# Substitutions in a minibinder against an FtsK gamma domain-containing protein

The target was an FtsK gamma domain-containing protein.

Target sequence: MTEYDNYFQAAAILVVQRQMSNTSLIQRKFRIGYNRAGRIVNQLEEAGIVGKFKGAAPRDVLIKDIVSLEERLSDMELGEQRLSDPCWDNREWI

Starting binder sequence: PSFEEVMYEYLSEEERDAVGNAIVAIVDEVEARFGISEKEEIELLEALQKIAAKEIVRIKENQ

Every structure and every judgment of binding here came from computation, not from experiment.

## L45Y

The first mutant put tyrosine in place of Leu45, which lay in the binder's third helix and rested against target Ser24. Computed binding went down, and the starting design remained the parent. The mutant could not be placed reliably on the target, so its contacts were unknown. The site may suit a compact aliphatic side chain better than a large ring with a polar tip.

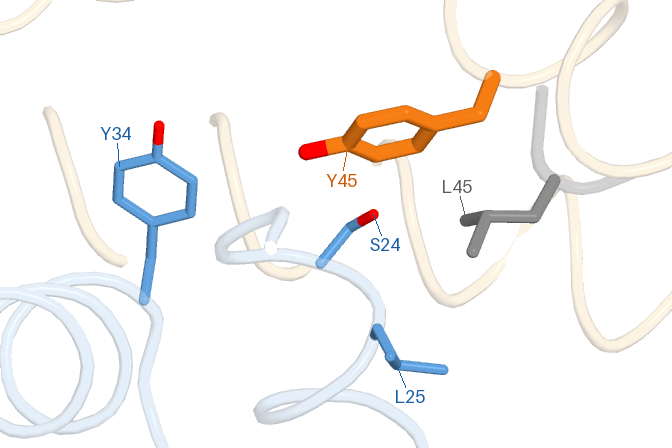
L45Y is shown with target Ser24, Leu25 and Tyr34, with the old side chain in gray, the new one in orange and the target's residues in blue. The close-ups each come from a single predicted structure, whose polar contacts are dashed; the text goes by what most predictions agree on, which may be fewer bonds.

## R16W

Arg16, in the binder's second helix, formed a hydrogen bond with target Asn35. Its replacement by tryptophan was predicted to weaken binding greatly. No dependable model of the complex emerged, but a rigid indole would probably struggle to reproduce a bond made from the end of a long, flexible arginine.

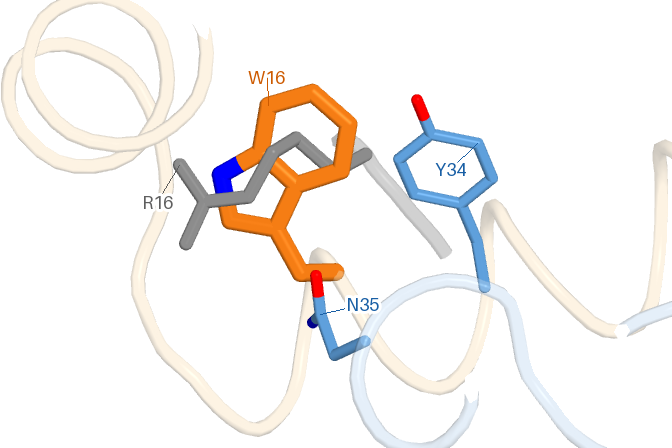
R16W is overlaid on the parent's pose beside target Tyr34 and Asn35.

## G20N

Asparagine was introduced at Gly20, a second-helix residue of the binder that only grazed target Gln27 and Tyr34. The mutant scored far below the parent, and its position on the target was uncertain. Glycine may have mattered for the room it left, since a helix can approach its partner closely where it has no side chain.

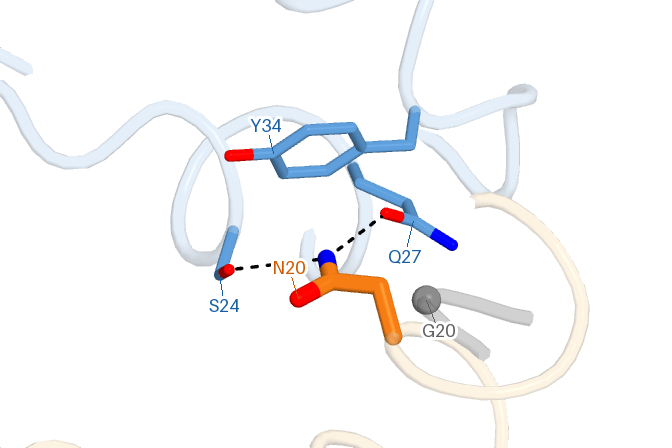
G20N appears with target Ser24, Gln27 and Tyr34.

## D17T

This substitution exchanged Asp17 in the binder's second helix for threonine. The aspartate hydrogen-bonded to the backbone of target Tyr34 and Asn35, and also bonded to and lay against the Asn35 side chain. Computed binding fell steeply, leaving no trustworthy pose. A carboxylate can accept several hydrogen bonds at once, an arrangement that threonine's single hydroxyl probably could not sustain.

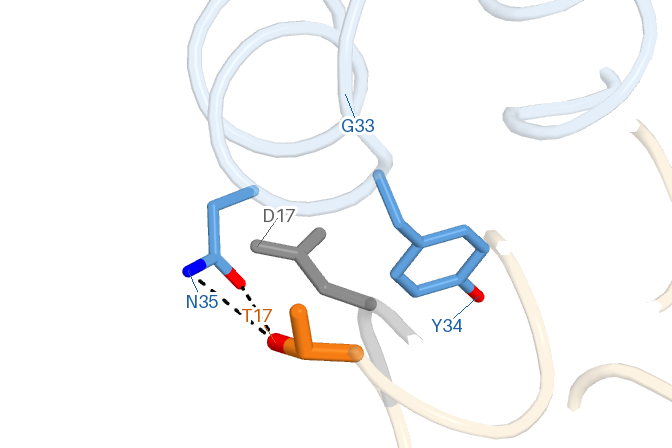
D17T is drawn beside target Gly33, Tyr34 and Asn35.

## F3N

In the binder's first helix, Phe3 packed against target Tyr34. Changing it to asparagine was predicted to destabilize the complex severely. The new contacts could not be established, although the likely cost was the loss of a broad nonpolar face against the tyrosine ring.

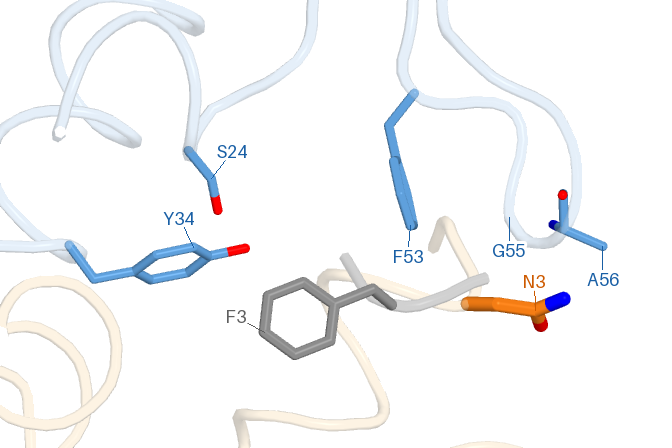
F3N is superimposed on the parent's pose near target Ser24, Tyr34, Phe53, Gly55 and Ala56.

## N21D

Asn21, a second-helix residue of the binder that hydrogen-bonded to target Gln27, became aspartate. Computed binding went up, and this mutant became the parent. Asp21 kept the bond to Gln27, while binder Arg16 gained packing against target Tyr34. Aspartate has nearly the shape of asparagine, and its charge may have made it a better hydrogen-bond acceptor and a better match for this basic stretch of the target.

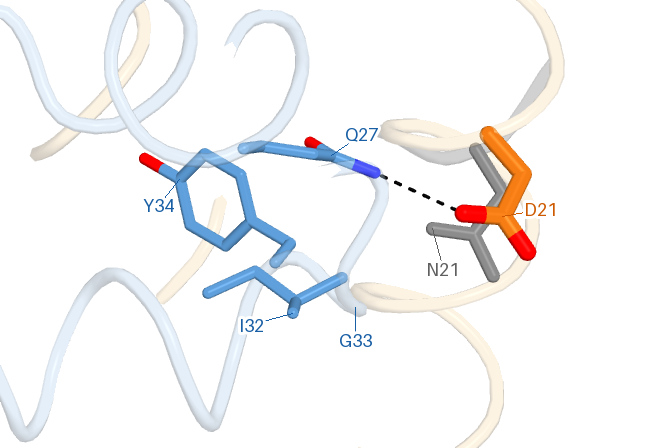
N21D is shown among target Gln27, Ile32, Gly33 and Tyr34.

## E38W

Tryptophan replaced Glu38 in the binder's third helix, where the glutamate lay against target Arg18 and formed a salt bridge with it. The mutant scored about level with the parent and was not kept. Trp38 packed against target Arg18 and Leu25 but could form no salt bridge, and another between binder Asp28 and target Arg31 disappeared. The added packing may have roughly offset the lost charge pairing.

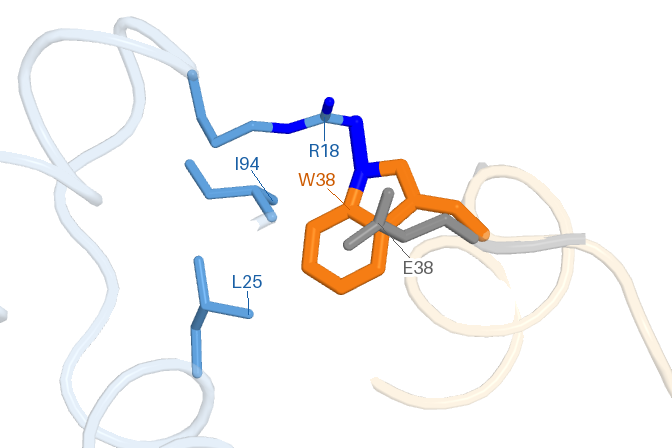
E38W is pictured with target Arg18, Leu25 and Ile94.

## E13Y

Glu13 of the binder's second helix, which touched target Asn35 and hydrogen-bonded to it through its own backbone, was changed to tyrosine. Computed binding was essentially unchanged, and the parent was retained. Tyr13 preserved both contacts and added a hydrogen bond to target Arg39. A backbone bond depends little on the side chain, which may explain the tolerance, but the contacts did not reveal why the added bond brought no gain.

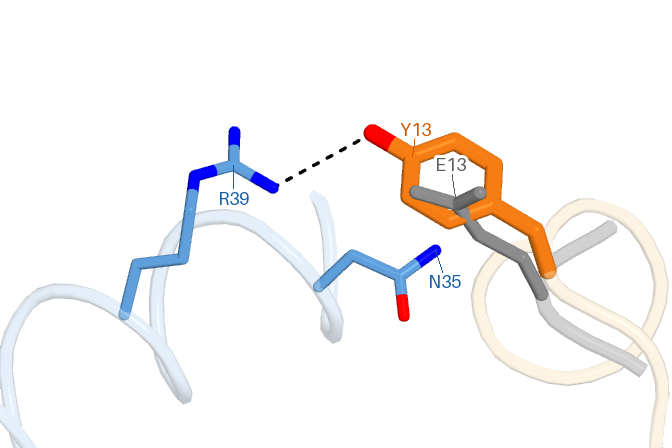
E13Y appears next to target Asn35 and Arg39.

## L45Q

Binder Leu45, the third-helix residue resting on target Ser24, was changed to glutamine. The substitution was predicted to weaken binding. Gln45 made only glancing contact with target Asn22, Ser24 and Arg28. The amide apparently gave up leucine's close packing without finding a hydrogen bond in return.

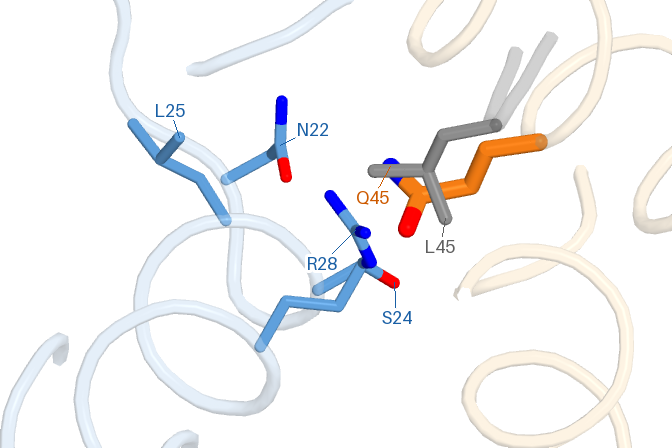
L45Q is drawn with target Asn22, Ser24, Leu25 and Arg28.

## F3E

Glutamate took the place of Phe3, the binder's first-helix ring that lay against target Tyr34. This mutant scored far below the parent and yielded no reliable binding geometry. A neutral amide and an acid had now fared similarly here, suggesting that the position needed nonpolar or aromatic surface.

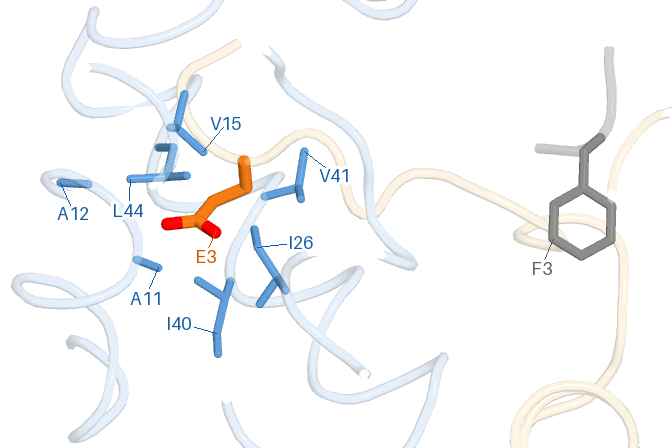
F3E is laid onto the parent's pose, with target Ala11, Ala12, Val15, Ile26, Ile40, Val41 and Leu44 drawn.

## E41R

Glu41 in the binder's third helix formed a salt bridge with target Arg28, and substitution by arginine reversed its charge. The change was predicted to destabilize the complex. Arg41 sat close to target Arg28, so an attraction had probably become a repulsion. The salt bridge between binder Glu4 and target Arg59 was also lost.

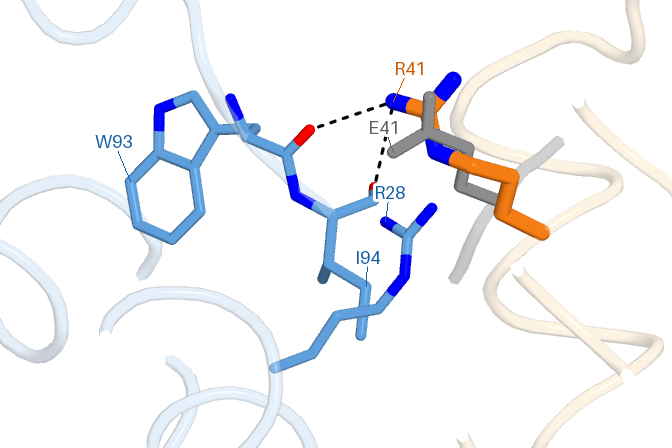
E41R is shown beside target Arg28, Trp93 and Ile94.

## L45R

Arginine was substituted for binder Leu45 at the third helix's contact with target Ser24. Computed binding went down. Arg45 still packed against Ser24, but elsewhere binder Glu4 lost its salt bridge to target Arg59, and binder Arg16 and Glu38 lost their packing against target Tyr34 and Arg18, respectively. Like tyrosine and glutamine, arginine is longer and more polar than leucine, and it may have disturbed the seating of the binder.

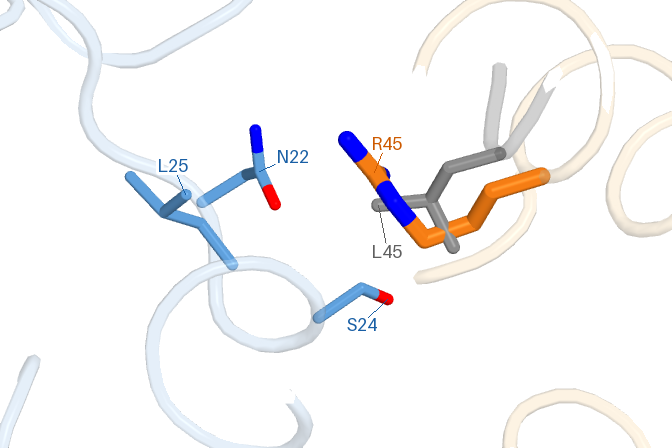
L45R is pictured near target Asn22, Ser24 and Leu25.

## R16F

Phenylalanine replaced Arg16 of the binder's second helix, which in this parent both leaned on target Tyr34 and hydrogen-bonded to target Asn35. The substitution was predicted to weaken binding sharply, and the mutant's placement was unresolved. Taken with the tryptophan result, this suggested that an aromatic ring could not stand in for arginine's reach and hydrogen bonding, even beside a tyrosine.

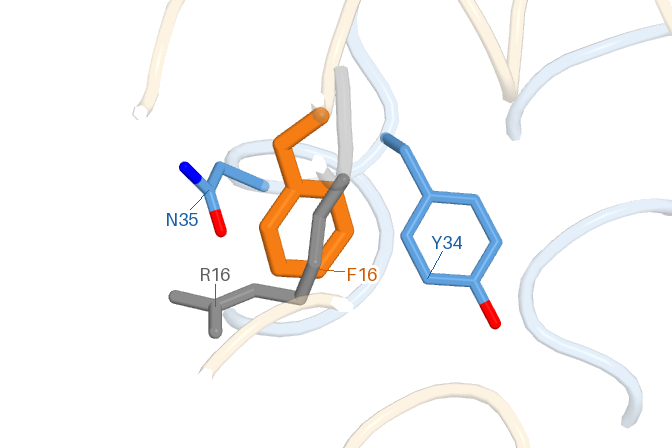
R16F appears with target Tyr34 and Asn35.

## E4D

Glu4, in the binder's first helix, packed against target Phe53 and formed a salt bridge with target Arg59. Shortening it to aspartate was predicted to strengthen binding, and the substitution joined N21D in the parent. Asp4 exchanged both old contacts for hydrogen bonds to target Thr23 and Tyr34. These bonds, made by a less flexible side chain, may have been worth more than the salt bridge and packing they replaced.

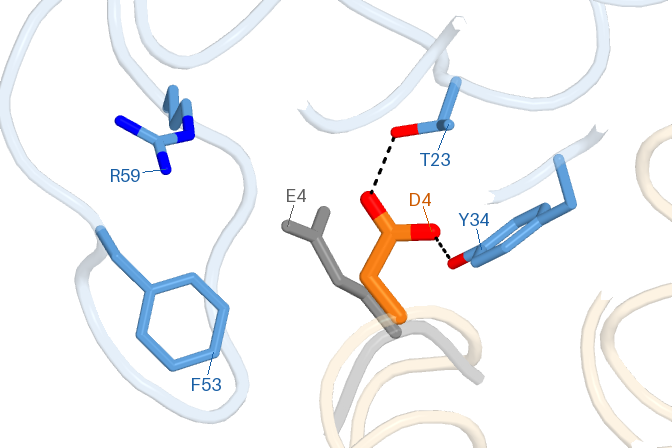
E4D is drawn among target Thr23, Tyr34, Phe53 and Arg59.

## E38D

Binder Glu38, the third-helix residue paired with target Arg18 through packing and a salt bridge, was changed to aspartate. Computed binding went up by a large margin, making this mutant the parent. Asp38 retained both contacts with Arg18. Binder Glu31 gained a salt bridge to target Arg28, and binder Glu41 gained one to target Arg18 along with packing against target Leu25. Binder Ser2 lost its hydrogen bond to the backbone of target Gly55. The shorter acid may have let the neighboring helical surface settle closer to the target, a benefit that bulky tryptophan had not offered.

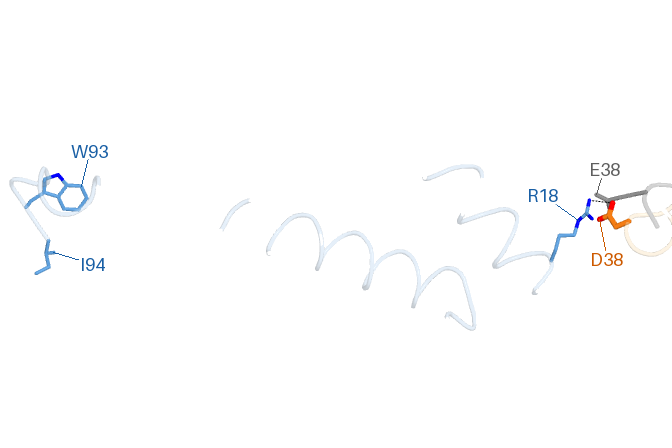
E38D is shown with target Arg18, Trp93 and Ile94.

## D21F

Phenylalanine was substituted for Asp21, the binder's second-helix hydrogen-bond partner for target Gln27. The mutant scored far below the parent and was discarded. Phe21 lay against target Ile32 and Gly33, and the backbone of binder Gly20 took up a bond to target Gln27. However, binder Asp4 lost its bond to target Thr23, binder Glu31 its salt bridge to target Arg28, and binder Asp38 its packing against target Arg18. Losses on all three helices suggested that accommodating the ring had shifted the whole binder.

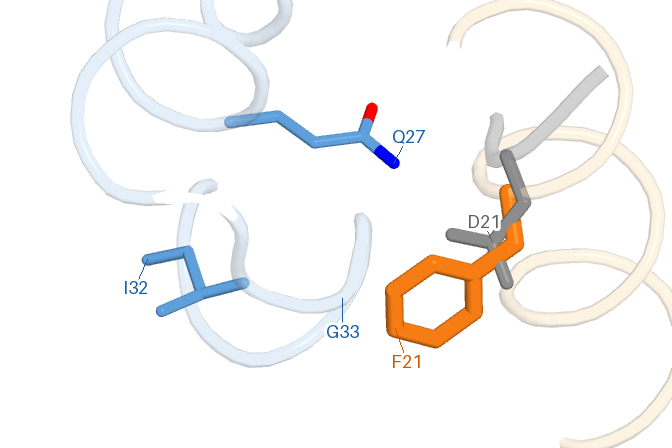
D21F is pictured beside target Gln27, Ile32 and Gly33.

## N21D, E4D and E38D together

The best design carried N21D, E4D and E38D. It scored far above the starting binder, and its interface was predicted with confidence.

Final binder sequence: PSFDEVMYEYLSEEERDAVGDAIVAIVDEVEARFGISDKEEIELLEALQKIAAKEIVRIKENQ

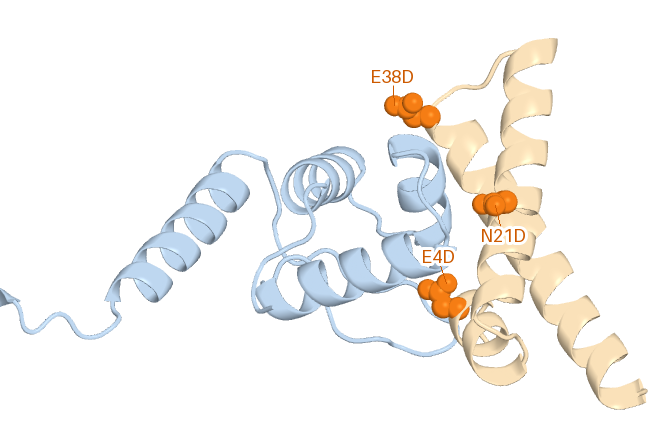
The whole final complex is shown with the target in pale blue, the binder in pale orange and the side chains changed by E4D, N21D and E38D as orange spheres.

## What the target asked of a binder

The predictions favored an acidic face opposite the target's basic residues. In the final model, binder Asp28, Glu31, Asp38 and Glu41 formed a network of salt bridges with target Arg18, Arg28, Lys29 and Arg31. Length mattered as well as charge, since aspartate was preferred to glutamate at binder positions 4 and 38. It was also preferred to asparagine at position 21, opposite target Gln27.

Around target Tyr34 and Asn35, the predictions favored a binder with an aromatic ring at position 3, arginine at 16, a hydrogen-bonding aspartate at 17 and glycine at 20. Against target Ser24 and Leu25, leucine was the best of the residues tried at binder position 45. Position 13, which bonded through its backbone, tolerated tyrosine without gain.

The changes to avoid in the binder, by these predictions, were polar side chains at 3, aromatic rings at 16 or 21, loss of the carboxylate at 17, added bulk at 20, positive charge at 41, and longer, more polar residues at 45.